Client: The target is a helix-turn-helix domain-containing protein from Pseudomonas.

Target sequence: MWIISCSSASLGFPYERGDFSVNVPIDSPKALGHLIRACRKAMDMRQDVAAGVIGVSENFLGKVERGGETVQWGLLFQVMQELGLKVSVEVPDEIAGAASAQVLRAFNKSSAAHSGKINPESDELDRLLHAIEKSSAT

Starting binder: SKAEIKRTIRVLRNFAYSSLIELMFVLARGDDSDASRARARAIRRRLQGYLDDLEYYQRELEAQ

The two are predicted to dock like this:
């Protein structure tokens, strides 16, 4: 199940009491497409205008909003990012730690390979990861 | 109880992992704005709090 956060500050919502967001559970492309369309309409944007701002075709945005099941992931994430939607995935508690550690390691390794050099931010992330892993729930 | 302390440690570890991934995303964007730096500082403070709590509960567990 995907959890989508919609921040009022990201959407330019008129509420003034700081940032707040709502998690909306999503279990299908149709549910996600409906949410994306609803967020665009809440921003008072025509579909063609929104597509232009996002950097995708209106046909593509329309397909996403209808819950098209075969869309390019990169463009789908671009749509969500430009609308201020944050994606999170709820992971079972039992594997959440191990999965998170693997994500951090993969991301650090990819960063280092891309730059070809040891990166101070990568060192910080490694130190913090090690600090977490020193603890044991057993 | 020992079981309750172990559960607390597991919860704290999950929060710490989540915060560290969030920090990773903020840093990966490469945005050098004041807002981005403030965000990273806030995440670091929160993460340090989880690490401090983890150290505390680890000592409590070992004292059982």
């Amino acid at each position: 199940m995907w959890i989508i956060s919609c921040s009022s500050a990201s959407l330019g919502f008129p509420y003034e009491r700081g940032d707040f967001s709502v998690n909306v559970p999503i279990d299908s492309p149709k549910a996600l497409g409906h949410l994306i369309r609803a967020c665009r309409k809440a921003m008072d944007m025509r579909q063609d205008v929104a597509a232009g701002v996002i950097g995708v075709s209106e046909n593509f945005l329309g397909k996403v909003e209808r819950g098209g099941e075969t869309v390019q992931w990169g463009l789908l994430f671009q749509v969500m990012q430009e609308l201020g939607l944050k994606v999170s995935v709820e992971v079972p508690d039992e594997i959440a730690g191990a999965a998170s550690a693997q994500v951090l390691r993969a991301f650090n390794k990819s960063s280092a390979a891309h730059s070809g050099k040891i990166n101070p931010e990568s060192d910080e992330l490694d130190r913090l990861l090690h600090a977490i892993e020193k603890s044991s729930a057993t | 109880s020992k079981a309750e302390i172990k559960r607390t440690i597991r919860v704290l570890r999950n929060f710490a992992y989540s915060s560290l991934i969030e920090l990773m995303f903020v840093l990966a964007r490469g945005d050098d704005s004041d807002a981005s730096r403030a965000r990273a500082r806030a995440i670091r403070r929160r993460l340090q709090g989880y690490l401090d709590d983890l150290e505390y509960y680890q000592r409590e567990l070992e004292a059982q």

Consultant: All structures and outcomes here are computed predictions, not laboratory measurements.

Client: The first trial changes binder Leu27 to Phe, in the first helix, where the leucine rests against target Glu121. What happens?

Consultant: Predicted affinity is higher, and this becomes the current lead. The ring keeps that contact and also reaches target Leu125, while binder Met24 picks up target Val103. The larger side chain probably covers more hydrophobic surface.

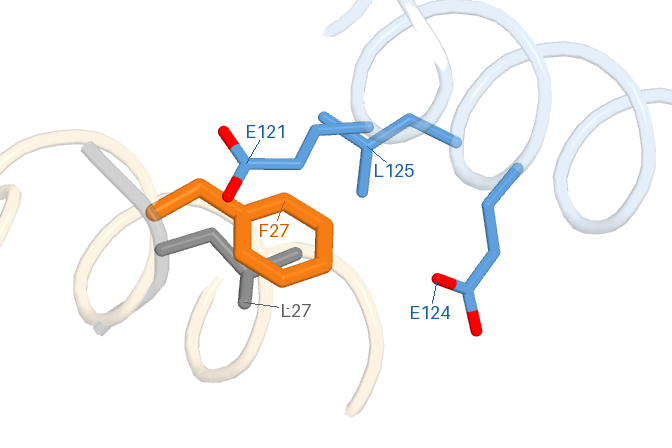
Binder Leu27 to Phe, with the old side chain in gray, the new in orange, and target Glu121, Glu124 and Leu125 in blue. Each close-up shows one of several predicted models, with close polar atoms joined by dashes; the text counts only contacts that most of the models share.

Client: What about Arg13 to Lys? This first-helix arginine hydrogen-bonds to target Ser135 and the backbone of Ile132.

Consultant: Predicted affinity is about the same, so the current lead stays. Lysine lies against both target residues and keeps a bond to the Ser135 backbone, which may make it an adequate substitute.

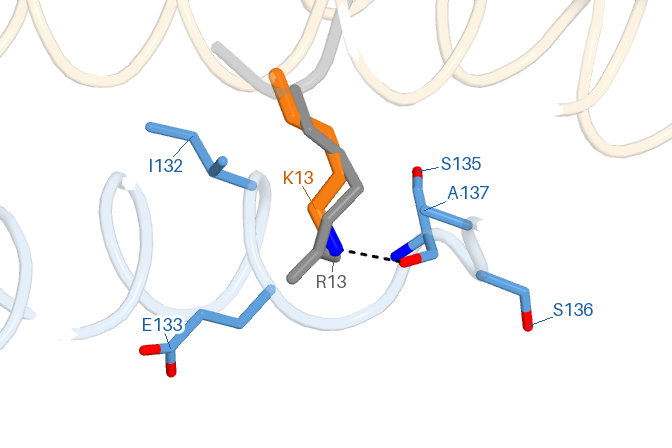
Binder Arg13 to Lys, with target Ile132, Ser135 and Ser136.

Client: Next come Ala28 to Tyr and Leu51 to Tyr, one in each helix. The alanine touches target Phe107, and the leucine target Ala131 and Ile132.

Consultant: The pair gives a poorer predicted binder. Both tyrosines keep those contacts, and Tyr51 hydrogen-bonds to the backbone of target Leu128. However, binder Leu47 loses target Leu128, and binder Arg39 approaches the similarly charged target Lys86. Added bulk may disturb the fit, though neither mutation can be blamed alone.

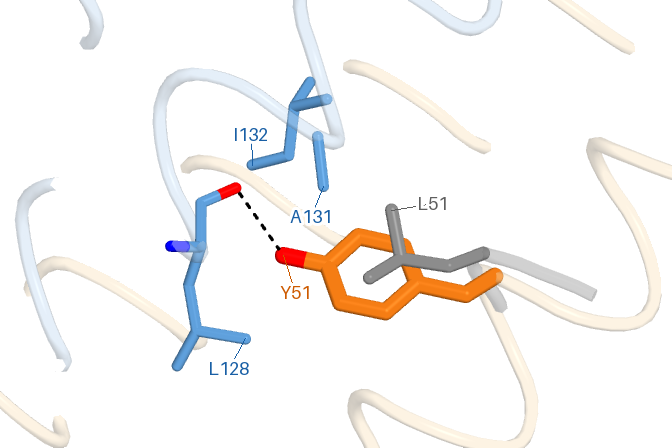
Binder Leu51 to Tyr, with target Leu128, Ala131 and Ile132.

Client: And Ala42 to Ser, at a second-helix position with no lasting target contact?

Consultant: The design is predicted to bind about as tightly as the current lead. Serine finds no partner on the target either, which probably explains why its hydroxyl matters little.

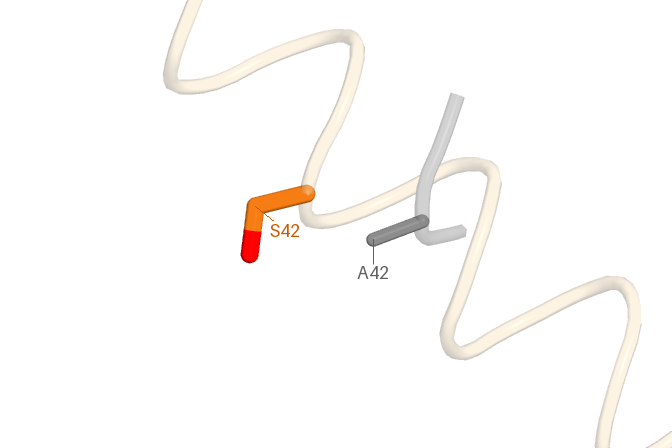
Binder Ala42 to Ser, with no target residue near enough to draw.

Client: How does Val26 to Ile fare? This first-helix valine also lacks a consistent target contact.

Consultant: Predicted affinity is essentially unchanged, and the mutation is not kept. Although next to binder Phe27, isoleucine stays off the interface, so its extra carbon presumably covers no target surface.

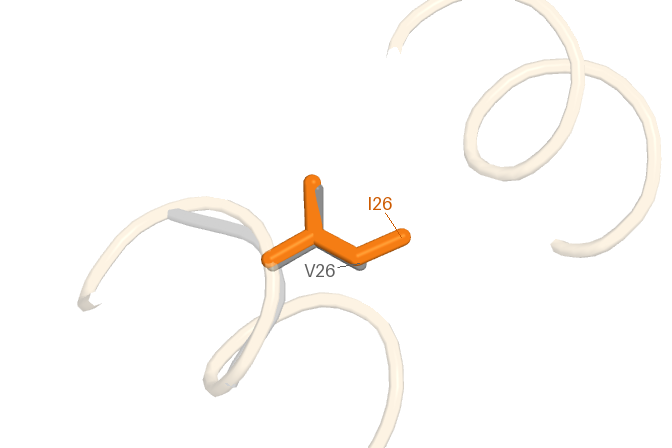
Binder Val26 to Ile, with no target residue close enough to show.

Client: What about Lys6 to Arg, early in the first helix, where lysine only grazes target Thr138?

Consultant: It is a comparable predicted binder, so the current lead stands. Arginine meets target Ala137 and Thr138 and hydrogen-bonds to the Ala137 backbone. These contacts at the target's very end may be too peripheral to help.

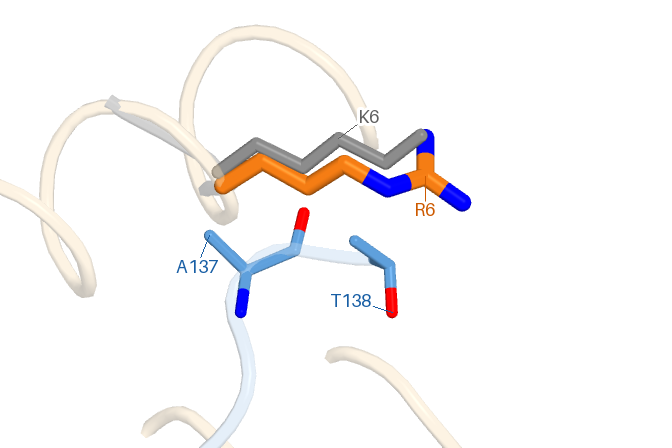
Binder Lys6 to Arg, with target Ala137 and Thr138.

Client: The next trial combines Asn14 to Gln and Leu20 to Ile in the first helix. Asparagine brushes target Asp93, Ala96 and Gly97; leucine nestles among target Leu104, Leu125, Leu128, Leu129 and Ile132.

Consultant: This design is predicted to bind more weakly. Gln14 skims only target Asp93, and Ile20 loses target Ile132. Isoleucine branches nearer the backbone and may fit this hydrophobic patch less well, but its effect is not isolated.

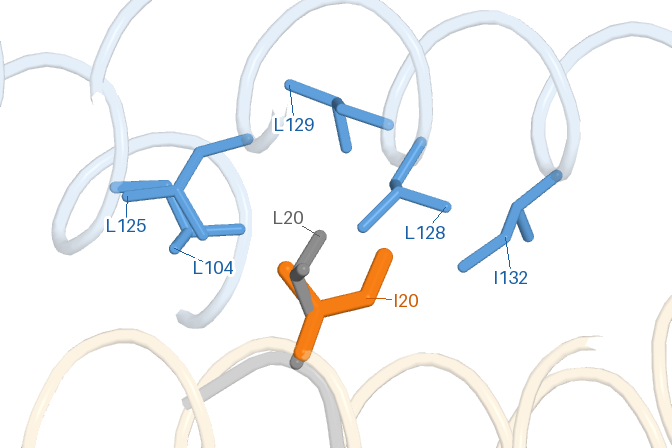
Binder Leu20 to Ile, with target Leu104, Leu125, Leu128, Leu129 and Ile132.

Client: And Arg13 to Gln with Leu20 to Tyr? Arginine bonds to target Ile132 and Ser135, while leucine occupies that same patch.

Consultant: Predicted affinity is far lower. No reliable bound arrangement emerges, so contacts cannot explain the result. Burying a bulky, polar-tipped ring or removing arginine's hydrogen bonds could each contribute.

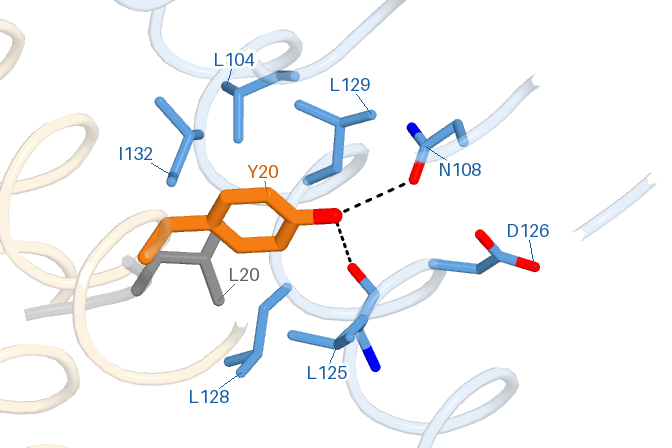
Binder Leu20 to Tyr, with nearby target residues including Leu104, Leu125, Leu128 and Leu129.

Client: What about Leu20 to Phe with Met24 to Ala? Leucine sits in that patch, and methionine, a helical turn along, touches target Val103, Leu104, Phe107 and Leu125.

Consultant: This is predicted to bind more tightly and becomes the current lead, with Phe27 retained. Phe20 keeps the target leucines and trades Ile132 for Ser100, while Ala24 touches only target Leu125. Binder Tyr17 gains target Ala96 and Glu133 but loses Ala101. Alanine may make room for the ring, though the credit belongs to the pair.

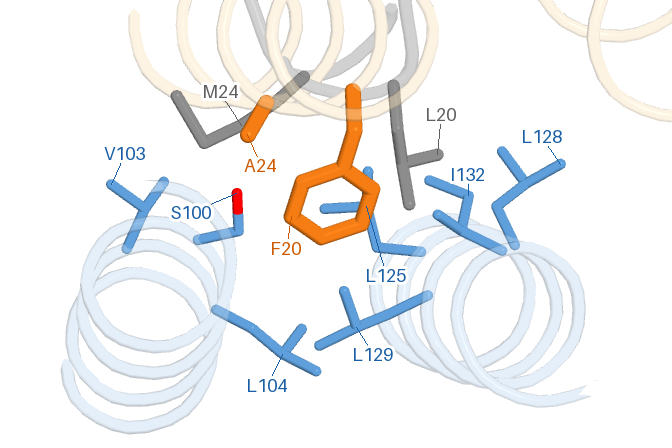
Binder Leu20 to Phe and Met24 to Ala, with target Ser100, Val103, Leu104, Leu125, Leu128 and Leu129.

Client: Next is Phe27 to Gly. The ring now lies against target Phe107, Glu121, Glu124 and Leu125.

Consultant: Predicted affinity is lower. Glycine makes only glancing contact with target Phe107 and Glu121. Lost packing is the likely cause, consistent with the earlier gain from enlarging this residue, and glycine may also loosen the helix.

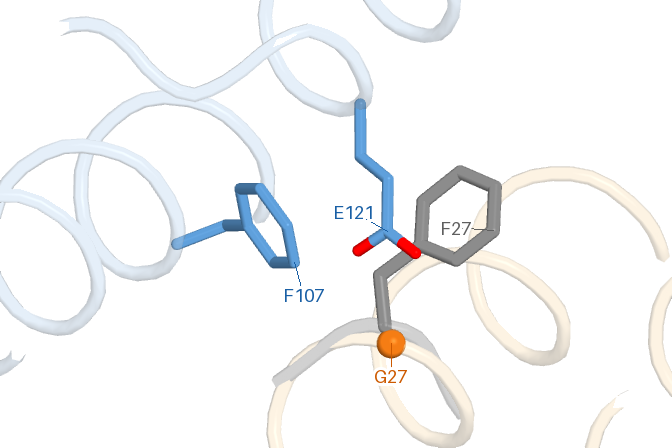
Binder Phe27 to Gly, with the old binder overlaid on the new pose beside target Phe107 and Glu121.

Client: How about Ser19 to Asp with Phe20 to Leu? Serine has no regular target partner; phenylalanine touches target Ser100 and the leucine patch.

Consultant: The result is a much poorer predicted binder. Asp19 stays off the interface, Leu20 exchanges target Ser100 for Ile132, and binder Phe27 loses target Phe107. With alanine now at binder position 24, leucine may leave the patch underfilled, although aspartate could also weaken the helix.

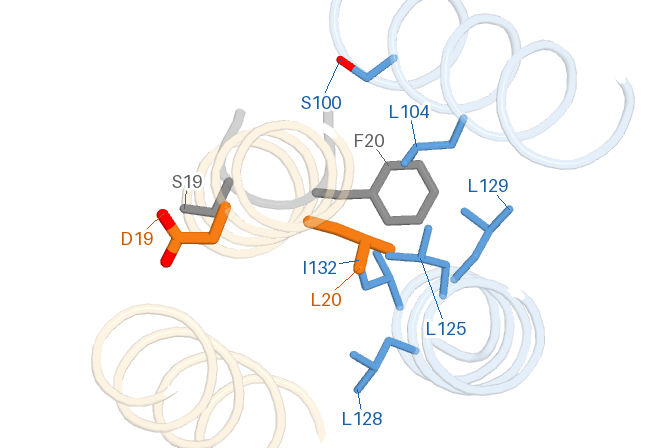
Binder Phe20 to Leu and Ser19 to Asp, with target Ser100, Leu104, Leu125, Leu128, Leu129 and Ile132.

Client: Suppose Phe20 to Leu comes with Phe25 to Leu instead? The first ring occupies the patch, and the second, on the same helix, touches target Val103.

Consultant: Predicted affinity is far below that of the current lead. The binder shifts, Leu20 again swaps target Ser100 for Ile132, and Leu25 meets target Phe107, which binder Phe27 loses. The shared mutation points suspicion at position 20, though neither trial isolates it.

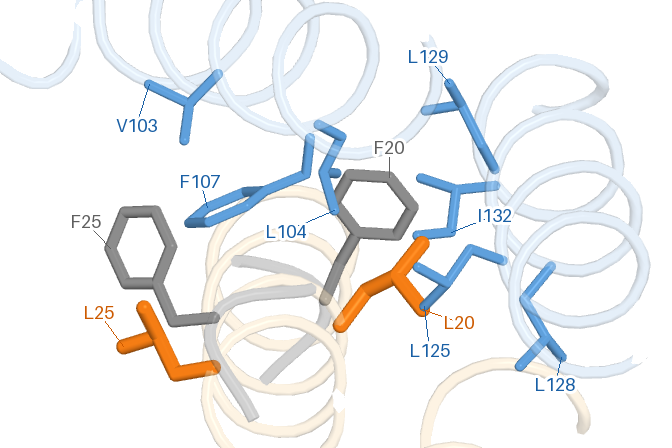
Binder Phe20 to Leu and Phe25 to Leu, with target residues including Val103, Leu104, Phe107 and Ile132.

Client: What does Glu62 to Leu do? This glutamate, late in the second helix, just brushes target Thr138.

Consultant: Predicted affinity hardly moves, and the current lead is retained. Leucine makes no persistent target contact, so it apparently has nothing to bury itself against.

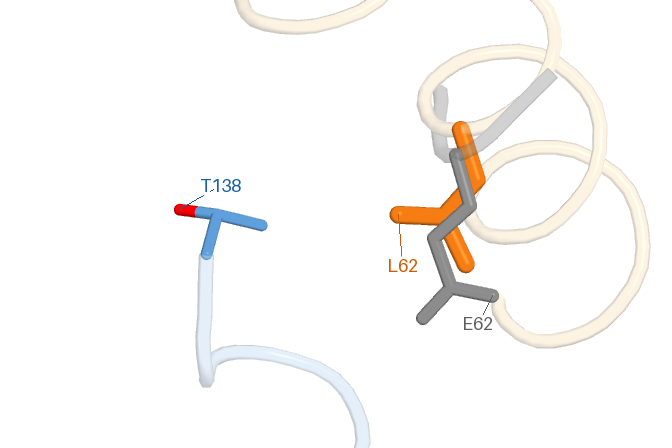
Binder Glu62 to Leu, with target Thr138.

Client: And Leu47 to Met with Leu54 to Ser? These second-helix leucines rest on target Leu128 and Ser135, respectively.

Consultant: The design is predicted to bind much more weakly. Met47 still reaches target Leu128, but Ser54 scarcely meets Ser135, and binder Tyr17 and Phe25 lose target Glu133 and Val103, respectively. Small, polar serine may remove support, and flexible methionine may pack less firmly; their effects cannot be separated.

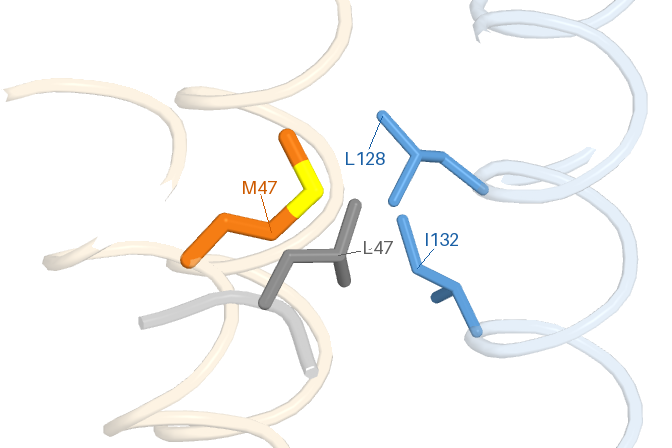
Binder Leu47 to Met, with target Leu128 and Ile132.

Client: Next are Tyr17 to Phe and Phe20 to Thr. The first-helix tyrosine spans target Ala96, Gly97, Ser100, Leu129, Ile132 and Glu133, beside phenylalanine in the leucine patch.

Consultant: This is a poorer predicted binder. It settles differently, with Phe17 trading target Ala96 for Ala101 and Thr20 reaching only target Leu104 and Leu128. Threonine seems too small and polar for the patch, though both mutations may contribute.

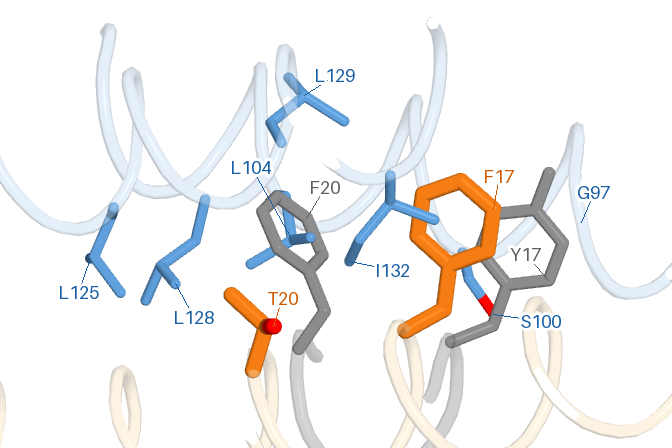
Binder Tyr17 to Phe and Phe20 to Thr, with target residues including Gly97, Ser100, Leu104 and Leu128.

Client: What about Phe20 to Tyr with Leu47 to Val? The ring contacts target Ser100 and the leucine patch, where binder Leu47 also meets target Leu128.

Consultant: Predicted affinity is much lower. Tyr20 hydrogen-bonds to the backbone of target Ser100 and gains Ile132, but loses Leu104 and Leu128. Val47 hardly reaches target Leu128. The hydroxyl may redirect the ring, with both mutations sacrificing packing that the new bond cannot replace.

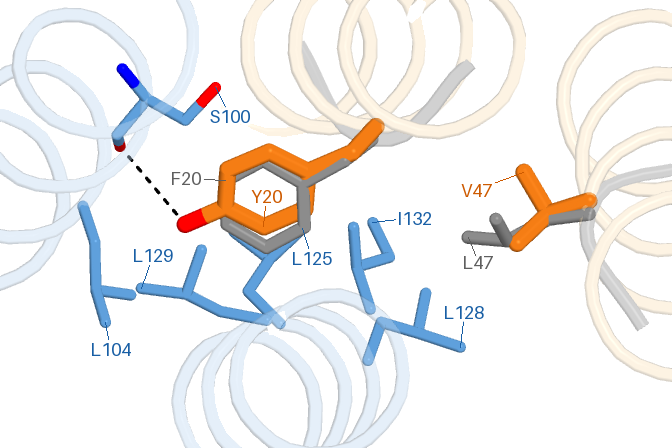
Binder Phe20 to Tyr and Leu47 to Val, with target Ser100, Leu104, Leu125, Leu128, Leu129 and Ile132.

Client: And Phe20 to Thr alone, replacing the ring that lies against target Ser100 and the leucines?

Consultant: It is predicted to bind far more weakly. The binder moves, and threonine retains only target Leu104 and Leu128. This isolates position 20 and suggests it needs a large nonpolar side chain. The drop is milder when Tyr17 to Phe accompanies it, hinting at compensation in that setting.

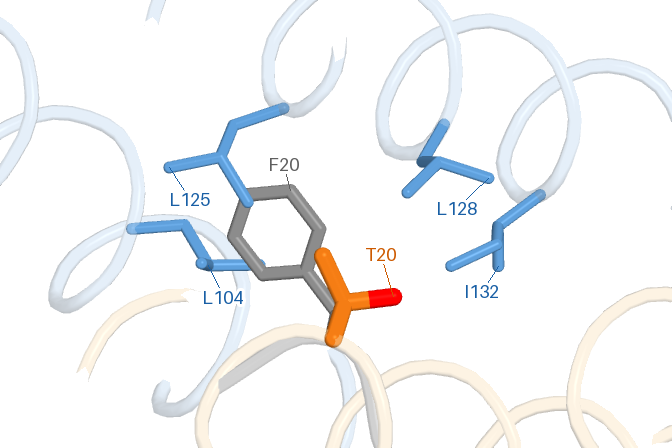
Binder Phe20 to Thr, with the old binder overlaid on the new pose beside target Leu104, Leu125, Leu128 and Ile132.

Client: How about Tyr17 to Arg with Arg44 to Leu? Tyrosine bridges the target helices around Ser100 and Ile132, and the second-helix arginine forms a salt bridge with target Glu124.

Consultant: That makes a far poorer predicted binder, with a placement too uncertain to assign contacts. Putting a charge against largely nonpolar surface and removing a salt bridge are both plausible causes.

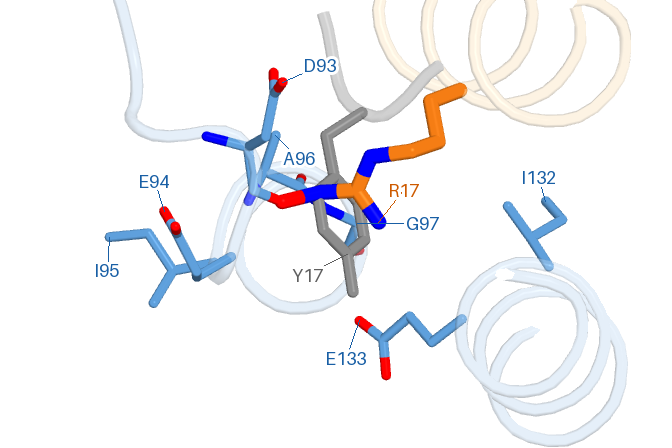
Binder Tyr17 to Arg, with target residues including Asp93, Ala96, Gly97, Ile132 and Glu133.

Client: Which design is best overall?

Consultant: The one carrying Leu27 to Phe, Leu20 to Phe and Met24 to Ala. Its predicted affinity is far higher than the starting binder's, and its interface is modelled with confidence.

Final binder: SKAEIKRTIRVLRNFAYSSFIELAFVFARGDDSDASRARARAIRRRLQGYLDDLEYYQRELEAQ

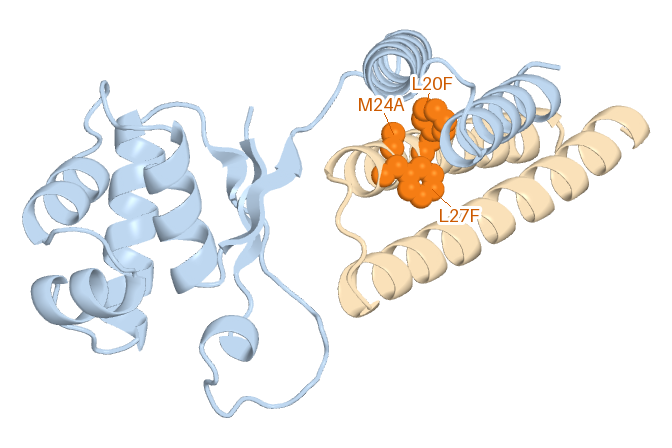
The whole final complex, with the target pale blue, the binder pale orange and side chains that differ from the start as orange spheres.

Client: So what does this target want from a binder?

Consultant: The predictions favor a closely fitted hydrophobic face on the binder's first helix. Phe20, paired with a small Ala24, fills the patch of target Leu104, Leu125, Leu128 and Leu129. On either side, binder Phe27 covers target Phe107 and Leu125, and binder Tyr17 spans the target helices. The second helix adds Leu47, Leu51 and Leu54, plus Arg44's salt bridge to target Glu124, although these and Tyr17 are tested only in paired mutations.

The predictions disfavor threonine at binder position 20 and glycine at 27. Combinations that put leucine, isoleucine or tyrosine at 20, add tyrosines at 28 and 51, or shrink the second-helix leucines also fare poorly. The mutations tried at the rim or away from the interface change little, and extra hydrogen bonds do not appear to make up for lost hydrophobic packing.